# Antibody Fv design against a HIT domain-containing protein

The target is a HIT domain-containing protein from the Terrabacteria group, possibly a single domain of it.

Target sequence: MSPTIPERIEAARAGANPTVVCRMPSGWVVLCDMQFLSGYCILLSDPPVPSLNDLSRSLRAEYLCDMAIVGDALMEVTGAYRINYAIAGNTDPYLHAHIVPRYLSEPEALRKGLPWSHPKEEMDTILFDAERDRPLMEKLREAIQKRL

Starting Fv, numbered sequentially along each chain: VH: DVQLQESGPSLVKPSQTLSLTCSVTGDSIIVRFLSWIRKFPGNRLEYMGYVMRNGETYYNPSLKSRISITRDTSKNQYYLDLNSVTTEDTATYYCANHTLEYWGQGTLVTVSA VL: DIVLTQSPATLSVTPGNSVSLSCRASQSVKVMLHWYQQKSHESPRLLIKAAKFRASGIPSRFSGSGSGTDFTLSINSVETEDFGMYFCQQSYDDNATFGGGTKLEIK

Structure prediction before any mutation:
Amino acid sequence: MSPTIPERIEAARAGANPTVVCRMPSGWVVLCDMQFLSGYCILLSDPPVPSLNDLSRSLRAEYLCDMAIVGDALMEVTGAYRINYAIAGNTDPYLHAHIVPRYLSEPEALRKGLPWSHPKEEMDTILFDAERDRPLMEKLREAIQKRL
Amino acid sequence: DVQLQESGPSLVKPSQTLSLTCSVTGDSIIVRFLSWIRKFPGNRLEYMGYVMRNGETYYNPSLKSRISITRDTSKNQYYLDLNSVTTEDTATYYCANHTLEYWGQGTLVTVSA
Amino acid sequence: DIVLTQSPATLSVTPGNSVSLSCRASQSVKVMLHWYQQKSHESPRLLIKAAKFRASGIPSRFSGSGSGTDFTLSINSVETEDFGMYFCQQSYDDNATFGGGTKLEIK
């Protein structure tokens, strides 16, 4: 079974989460388990709270600002033409933001849809790989850090 | 890890301004808001306010007319000024990050004639 | 202001026994309630964040529960190093407030 968000955060604090890109003031930037759109990140809120609306106004502003900083860093390091942001939580009910780079190389029919309109086979098979993804993660970490 | 350290005078006369510095060292990336908290004799804790790295502030309404929290990004230092102090401002003053997870050691400030 | 009322003010316990400390908020703070330990001459130490999540390095004998207005810190099998002050704190709004504290002392 996939780890829950609180479990992922606990592993991140212990240095045992291989998907971690870096810590930010509002939480942890990780690569998503799925990498069908290369550089697909998640910002995990730390402390884990049920939703964006459970954060105070100032903490919520910090979280949203951190989310946008990750997007800026992704634009720098991936060549994405747009970043899609989504905060849901229906399945894993802890605050996390999907930060998804979009590419002109995506099939034209899919570019106008949500990221998850990509074929299920791609989503299920193009997964995080620590060796493959390390160079991107290092560039992204550096790009995020200089914007903080 | 990040480390926070308060510094400043331990004795201030009534009606003067209490001025303290918080120095942040180590992994300062996790300190976007820097908060000041004080502990009065008798173990009562009071949140005083914060300053963000971009200079925006929030102040406890009970202190709003007397408090200023500022920063110097080049020195990674944060400052507390509390004007027109009275003996009721005698307390141990702490700086901490915005989630109050990392705290300085605290510095006792006594206000007396 | 959101008032946090801690009870009891003092709790005497023999090491090895378990205790529960209460924090009640004057209005809902949802899950934005945190617990701290402070020993003599030390800075506060974060124990529990967001009602139930232990901070890094906190022993598993500490646990938190609750949401809304009623929160509990539980210490299973109290050890001698656990004696000291315990505070709750809310971060639901920008005007954070602390409870009055519970002193945990040896019986």

Every structure and binding outcome described here is computed, not measured.

## Light-chain CDR-L3 and CDR-L2

The first variant carries light-chain S91Y, replacing a CDR-L3 serine that only grazes target S56 and L59. It is predicted to bind worse than the starting design, which remains the reference, the best design so far. No reliable pose emerges, perhaps because the ring is too bulky for this site.

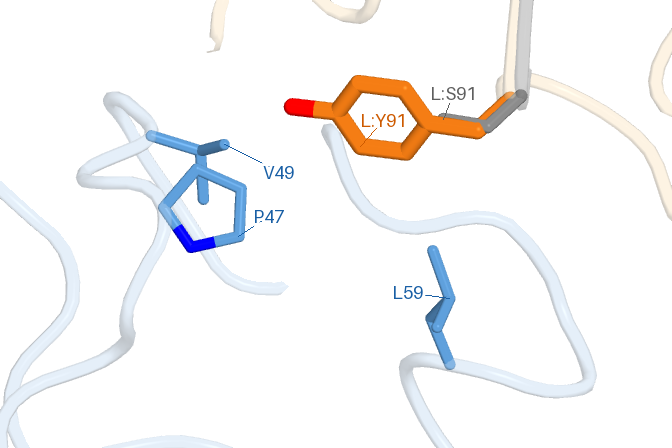
Light-chain S91Y overlaid on the reference pose near target P47, V49 and L59, with the old side chain gray, the new one orange and target residues blue. Each close-up shows one of several predicted models, with close polar atoms joined by dashes; the text follows the consensus of the predictions, so the two can differ.

Light-chain S91D is next paired with light-chain F53L, in CDR-L2, where the phenylalanine rests against target P6, P48 and Y94. Predicted affinity falls. The complex cannot be modelled confidently, but leucine may cover those three rings less well than a flat aromatic side chain.

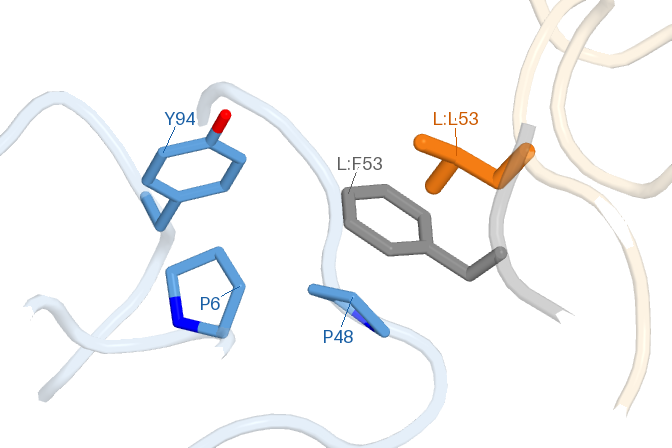
Light-chain F53L with target P6, P48 and Y94.

Another variant joins light-chain S91D to light-chain D93P, replacing an aspartate that lightly brushes target S56. The pair is predicted to be beneficial, and this variant becomes the reference. Light-chain D91 remains marginal, whereas P93 packs against target R57 and forms a backbone-to-backbone hydrogen bond with it. On the same chain, Y92 gains contact with target D54 and L55, and D94 trades a hydrogen bond to target S58 for contact with R57. Proline may stiffen the loop in a suitable shape, although neither substitution is tested alone.

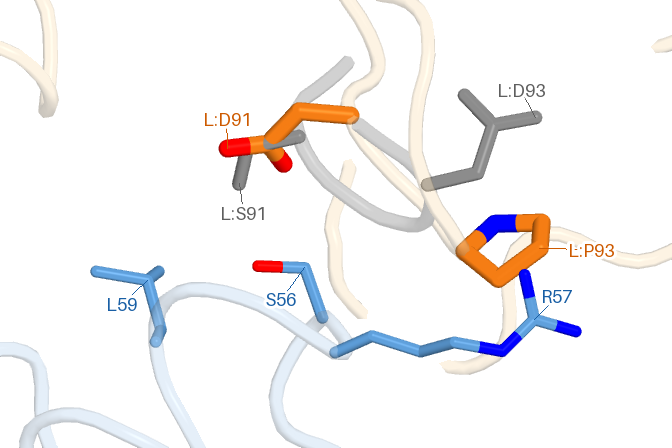
Light-chain D93P and S91D with target S56, R57 and L59.

## CDR-H1 and the light-chain loops

Heavy-chain R32 packs against target P25 and E62 and forms salt bridges with E62 and D66, while light-chain S56 scarcely reaches target R13. Combining heavy-chain R32E with light-chain S56Y is expected to reduce affinity sharply. The binder is not placed with confidence. Repulsion between glutamate and the two target acids is plausible, though the tyrosine may contribute.

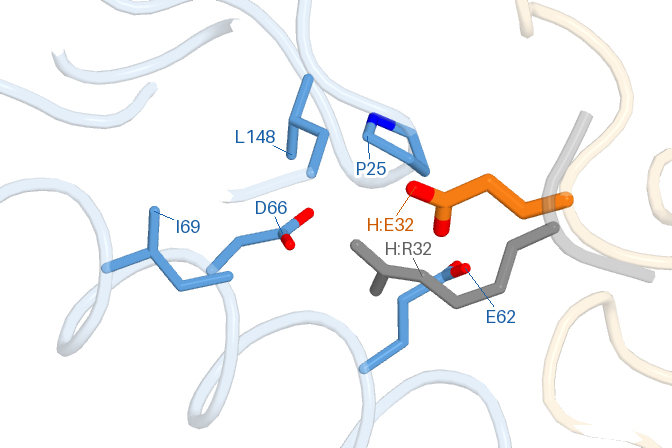
Heavy-chain R32E overlaid on the reference pose near target P25, E62, D66, I69 and L148.

Light-chain S56K and P93A alter the serine near target R13 and the proline that engages target R57. This variant is predicted to bind far worse. With no dependable pose, the cause is uncertain: lysine could repel R13, and alanine could loosen CDR-L3.

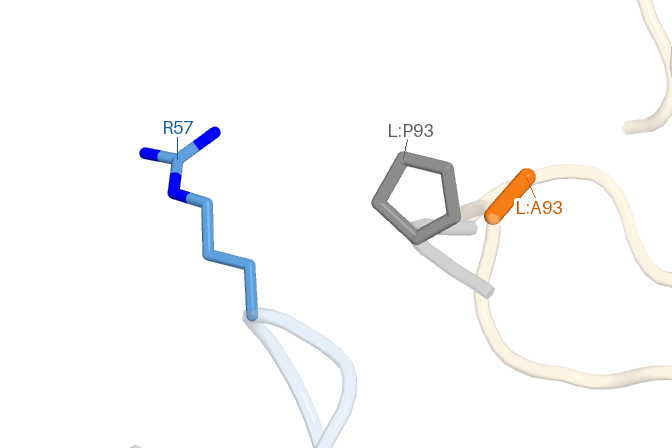
Light-chain P93A with target R57.

Heavy-chain L34W enlarges a residue with no consistent target contact, and the accompanying light-chain K52E replaces a lysine hydrogen-bonded to target Y94. Together they are predicted to be deleterious. The modelled arrangement is unreliable; the charge reversal may disrupt that bond, or tryptophan may crowd the antibody's own structure.

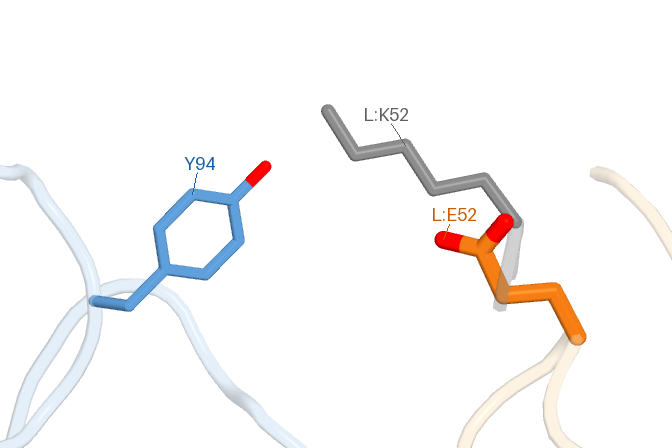
Light-chain K52E with target Y94.

On its own, heavy-chain R32P removes the arginine that pairs with target E62 and D66. The substitution is predicted to be neutral and is not retained. Proline forms neither salt bridge but still packs against target P25 and E62, and heavy-chain I29 gains contact with P25. The bridges thus appear dispensable when this packing is preserved.

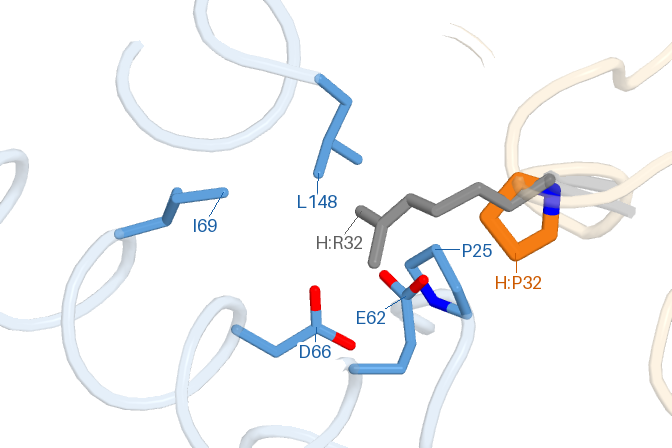
Heavy-chain R32P with target P25, E62, D66, I69 and L148.

## The light-chain face around target P48 to R57

Light-chain F53Y adds a hydroxyl to the ring lying against target P6, P48 and Y94, while light-chain Y92F removes one from the ring against target D54, L55 and S56. Predicted affinity falls. Light-chain Y53 keeps only the P48 contact, F92 loses target S56, and light-chain V31 parts from target P50. The reduced packing probably explains the result, but either substitution could be responsible.

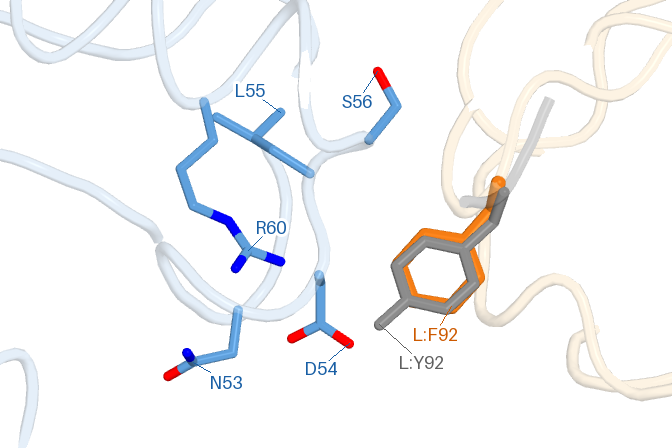
Light-chain Y92F with target N53, D54, L55, S56 and R60.

Light-chain D94Y replaces an aspartate that packs against target R57 and forms a salt bridge with it. This single substitution is predicted to be very harmful. No convincing pose is obtained. Tyrosine is uncharged and much larger, so R57 probably favors a compact, acidic partner.

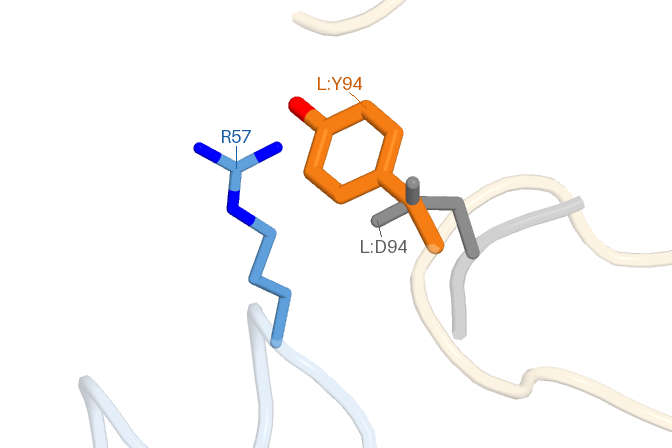
Light-chain D94Y with target R57.

Heavy-chain T99I changes a CDR-H3 residue at the fringe of target P47 and L59, and light-chain K30R changes one lying against target D54. The combination is predicted to be harmless but no improvement, so the reference stands. The isoleucine packs against L59 and the arginine forms a salt bridge with D54; why these additions bring no gain is unclear.

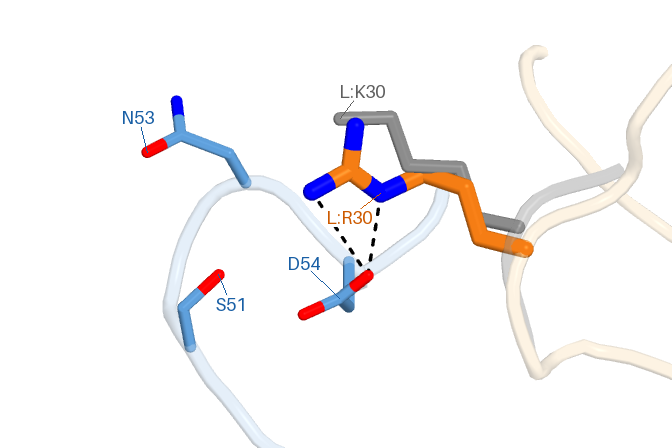
Light-chain K30R with target S51, N53 and D54.

## CDR-H1 and the light-chain framework

Heavy-chain F33Y modifies a ring packed against target S58 and E62. It comes with light-chain K49R, at a framework lysine that touches target P47, pairs with D46 and lies near the like-charged R13. The pair is expected to enhance affinity greatly and defines the new reference. The tyrosine keeps its packing and adds a hydrogen bond to the backbone of target S58. The arginine keeps its contacts, packs against R13 and reaches target E10 in a salt bridge that later models do not preserve. Both side chains seem to extend polar interactions without sacrificing existing ones, and their contributions cannot be separated.

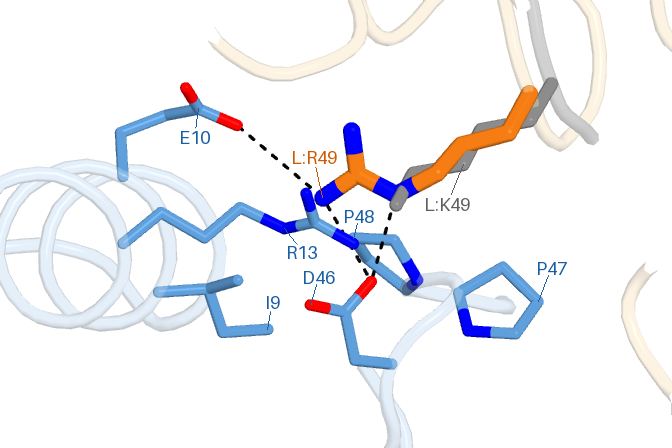
Light-chain K49R with target I9, E10, R13, D46, P47 and P48.

Heavy-chain I29K replaces an isoleucine resting against target Q145 and L148. The variant is predicted to bind better and is carried forward as the reference. Lysine retains only the L148 contact, while heavy-chain I30 gains packing against target M24. A small shift of the loop may be responsible, since the lysine's own contacts do not explain the gain.

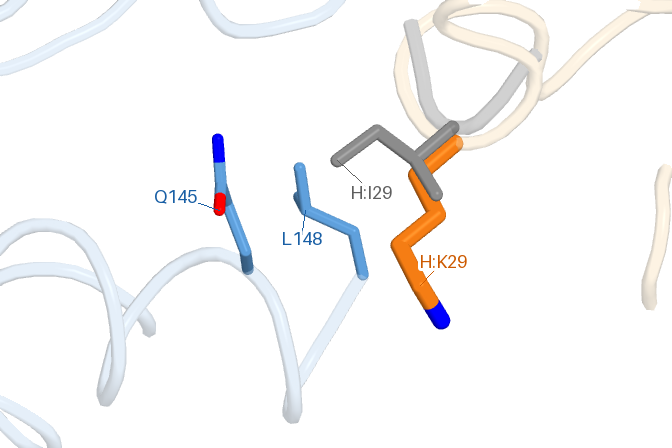
Heavy-chain I29K with target Q145 and L148.

## Contacts around target R13, P48 and E62

Light-chain M32 loosely borders target P47, V49, D54, L55 and L59, and light-chain S56 now hydrogen-bonds to target R13. Light-chain M32L and S56V together are expected to reduce affinity. Leucine packs against target L55 and S56, while valine touches R13 but has no hydroxyl to bond with it. That loss may outweigh the added packing.

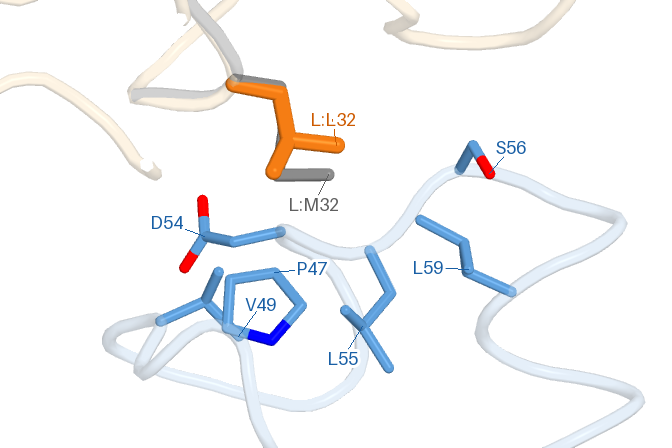
Light-chain M32L with target P47, V49, D54, L55, S56 and L59.

Light-chain R49Y and F53Y replace the arginine paired with target D46 and the phenylalanine against target P6, P48 and Y94. They are predicted to be deleterious. Light-chain Y49 hydrogen-bonds to target R13 and D46 and packs against P47 and P48, but forms no salt bridge. Light-chain Y53 keeps P6 and P48 yet again loses target Y94, as does light-chain K52. Losing either the charge pair or the hold on Y94 could account for this.

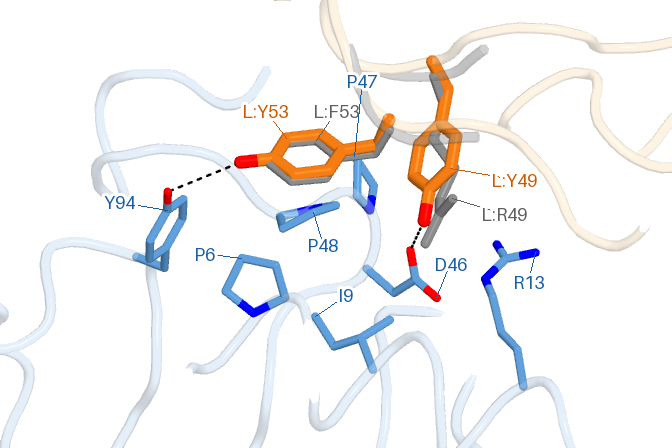
Light-chain R49Y and F53Y with target P6, I9, R13, D46, P47, P48 and Y94.

Light-chain F53L, again removing the ring from target P6, P48 and Y94, is combined with light-chain D91E, which lengthens a residue just touching target S56 and L59. Predicted affinity falls steeply. No trustworthy pose results. Poorer packing at position 53 and crowding at position 91 would both agree with earlier variants.

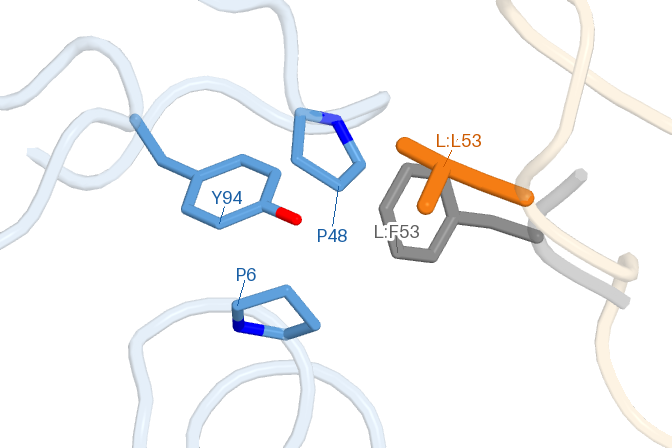
Light-chain F53L with target P6, P48 and Y94.

Heavy-chain R32K and R53Y replace the arginine engaging target P25, E62 and D66 and a CDR-H2 arginine that skims target L148. This variant is predicted to bind much worse. The lysine retains only P25, and the tyrosine makes no lasting contact. Because R32P tolerates losing the salt bridges, the lost E62 packing or the change at position 53 is the likelier cause.

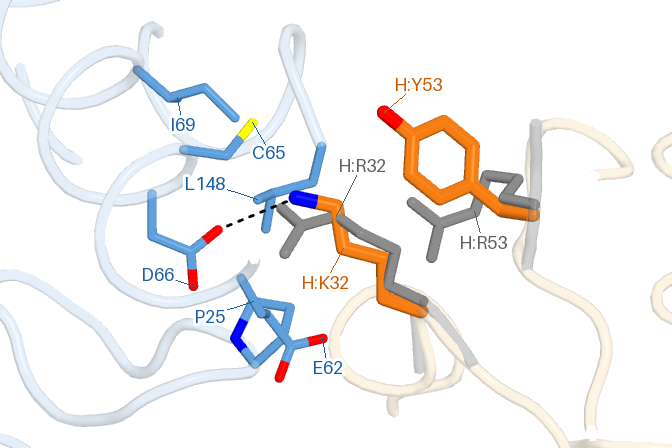
Heavy-chain R32K and R53Y with target P25, E62, C65, D66, I69 and L148.

## What the predictions favor

The best design carries heavy-chain I29K and F33Y with light-chain K49R, S91D and D93P. It has a confidently modelled interface and is predicted to bind far better than the starting design.

Final sequence: VH: DVQLQESGPSLVKPSQTLSLTCSVTGDSKIVRYLSWIRKFPGNRLEYMGYVMRNGETYYNPSLKSRISITRDTSKNQYYLDLNSVTTEDTATYYCANHTLEYWGQGTLVTVSA VL: DIVLTQSPATLSVTPGNSVSLSCRASQSVKVMLHWYQQKSHESPRLLIRAAKFRASGIPSRFSGSGSGTDFTLSINSVETEDFGMYFCQQDYPDNATFGGGTKLEIK

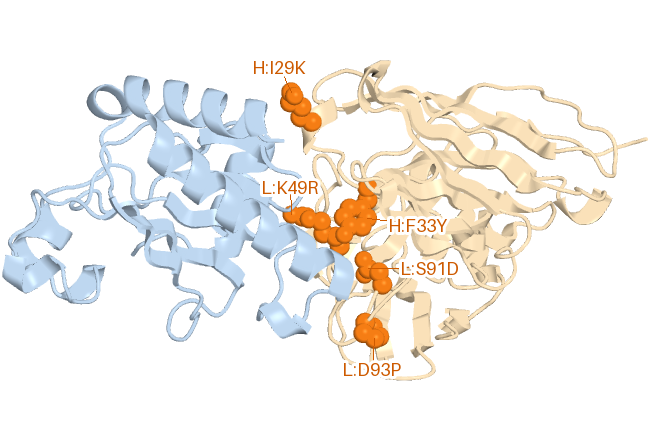
The final complex, with the target pale blue, the binder pale orange and side chains that differ from the start as orange spheres.

Around target R57, the predictions favor proline at light-chain 93 and, most clearly, aspartate at 94, with tyrosine at 92 against target D54 and L55. Elsewhere on the light chain, they favor phenylalanine at 53 for target P6, P48 and Y94, lysine at 52 for Y94, arginine at 49 for D46, and serine at 56 for R13. On the heavy chain, they favor tyrosine at 33 for the target S58 backbone, lysine at 29 near L148, and a residue at 32 that packs against both P25 and E62, as arginine and proline do.

They argue against tyrosine at light-chain 91 or 94. More tentatively, since these substitutions occur only in pairs, they disfavor leucine or tyrosine at light-chain 53, larger residues at light-chain 56, and glutamate at heavy-chain 32 or light-chain 52. An extra contact does not by itself ensure higher predicted affinity.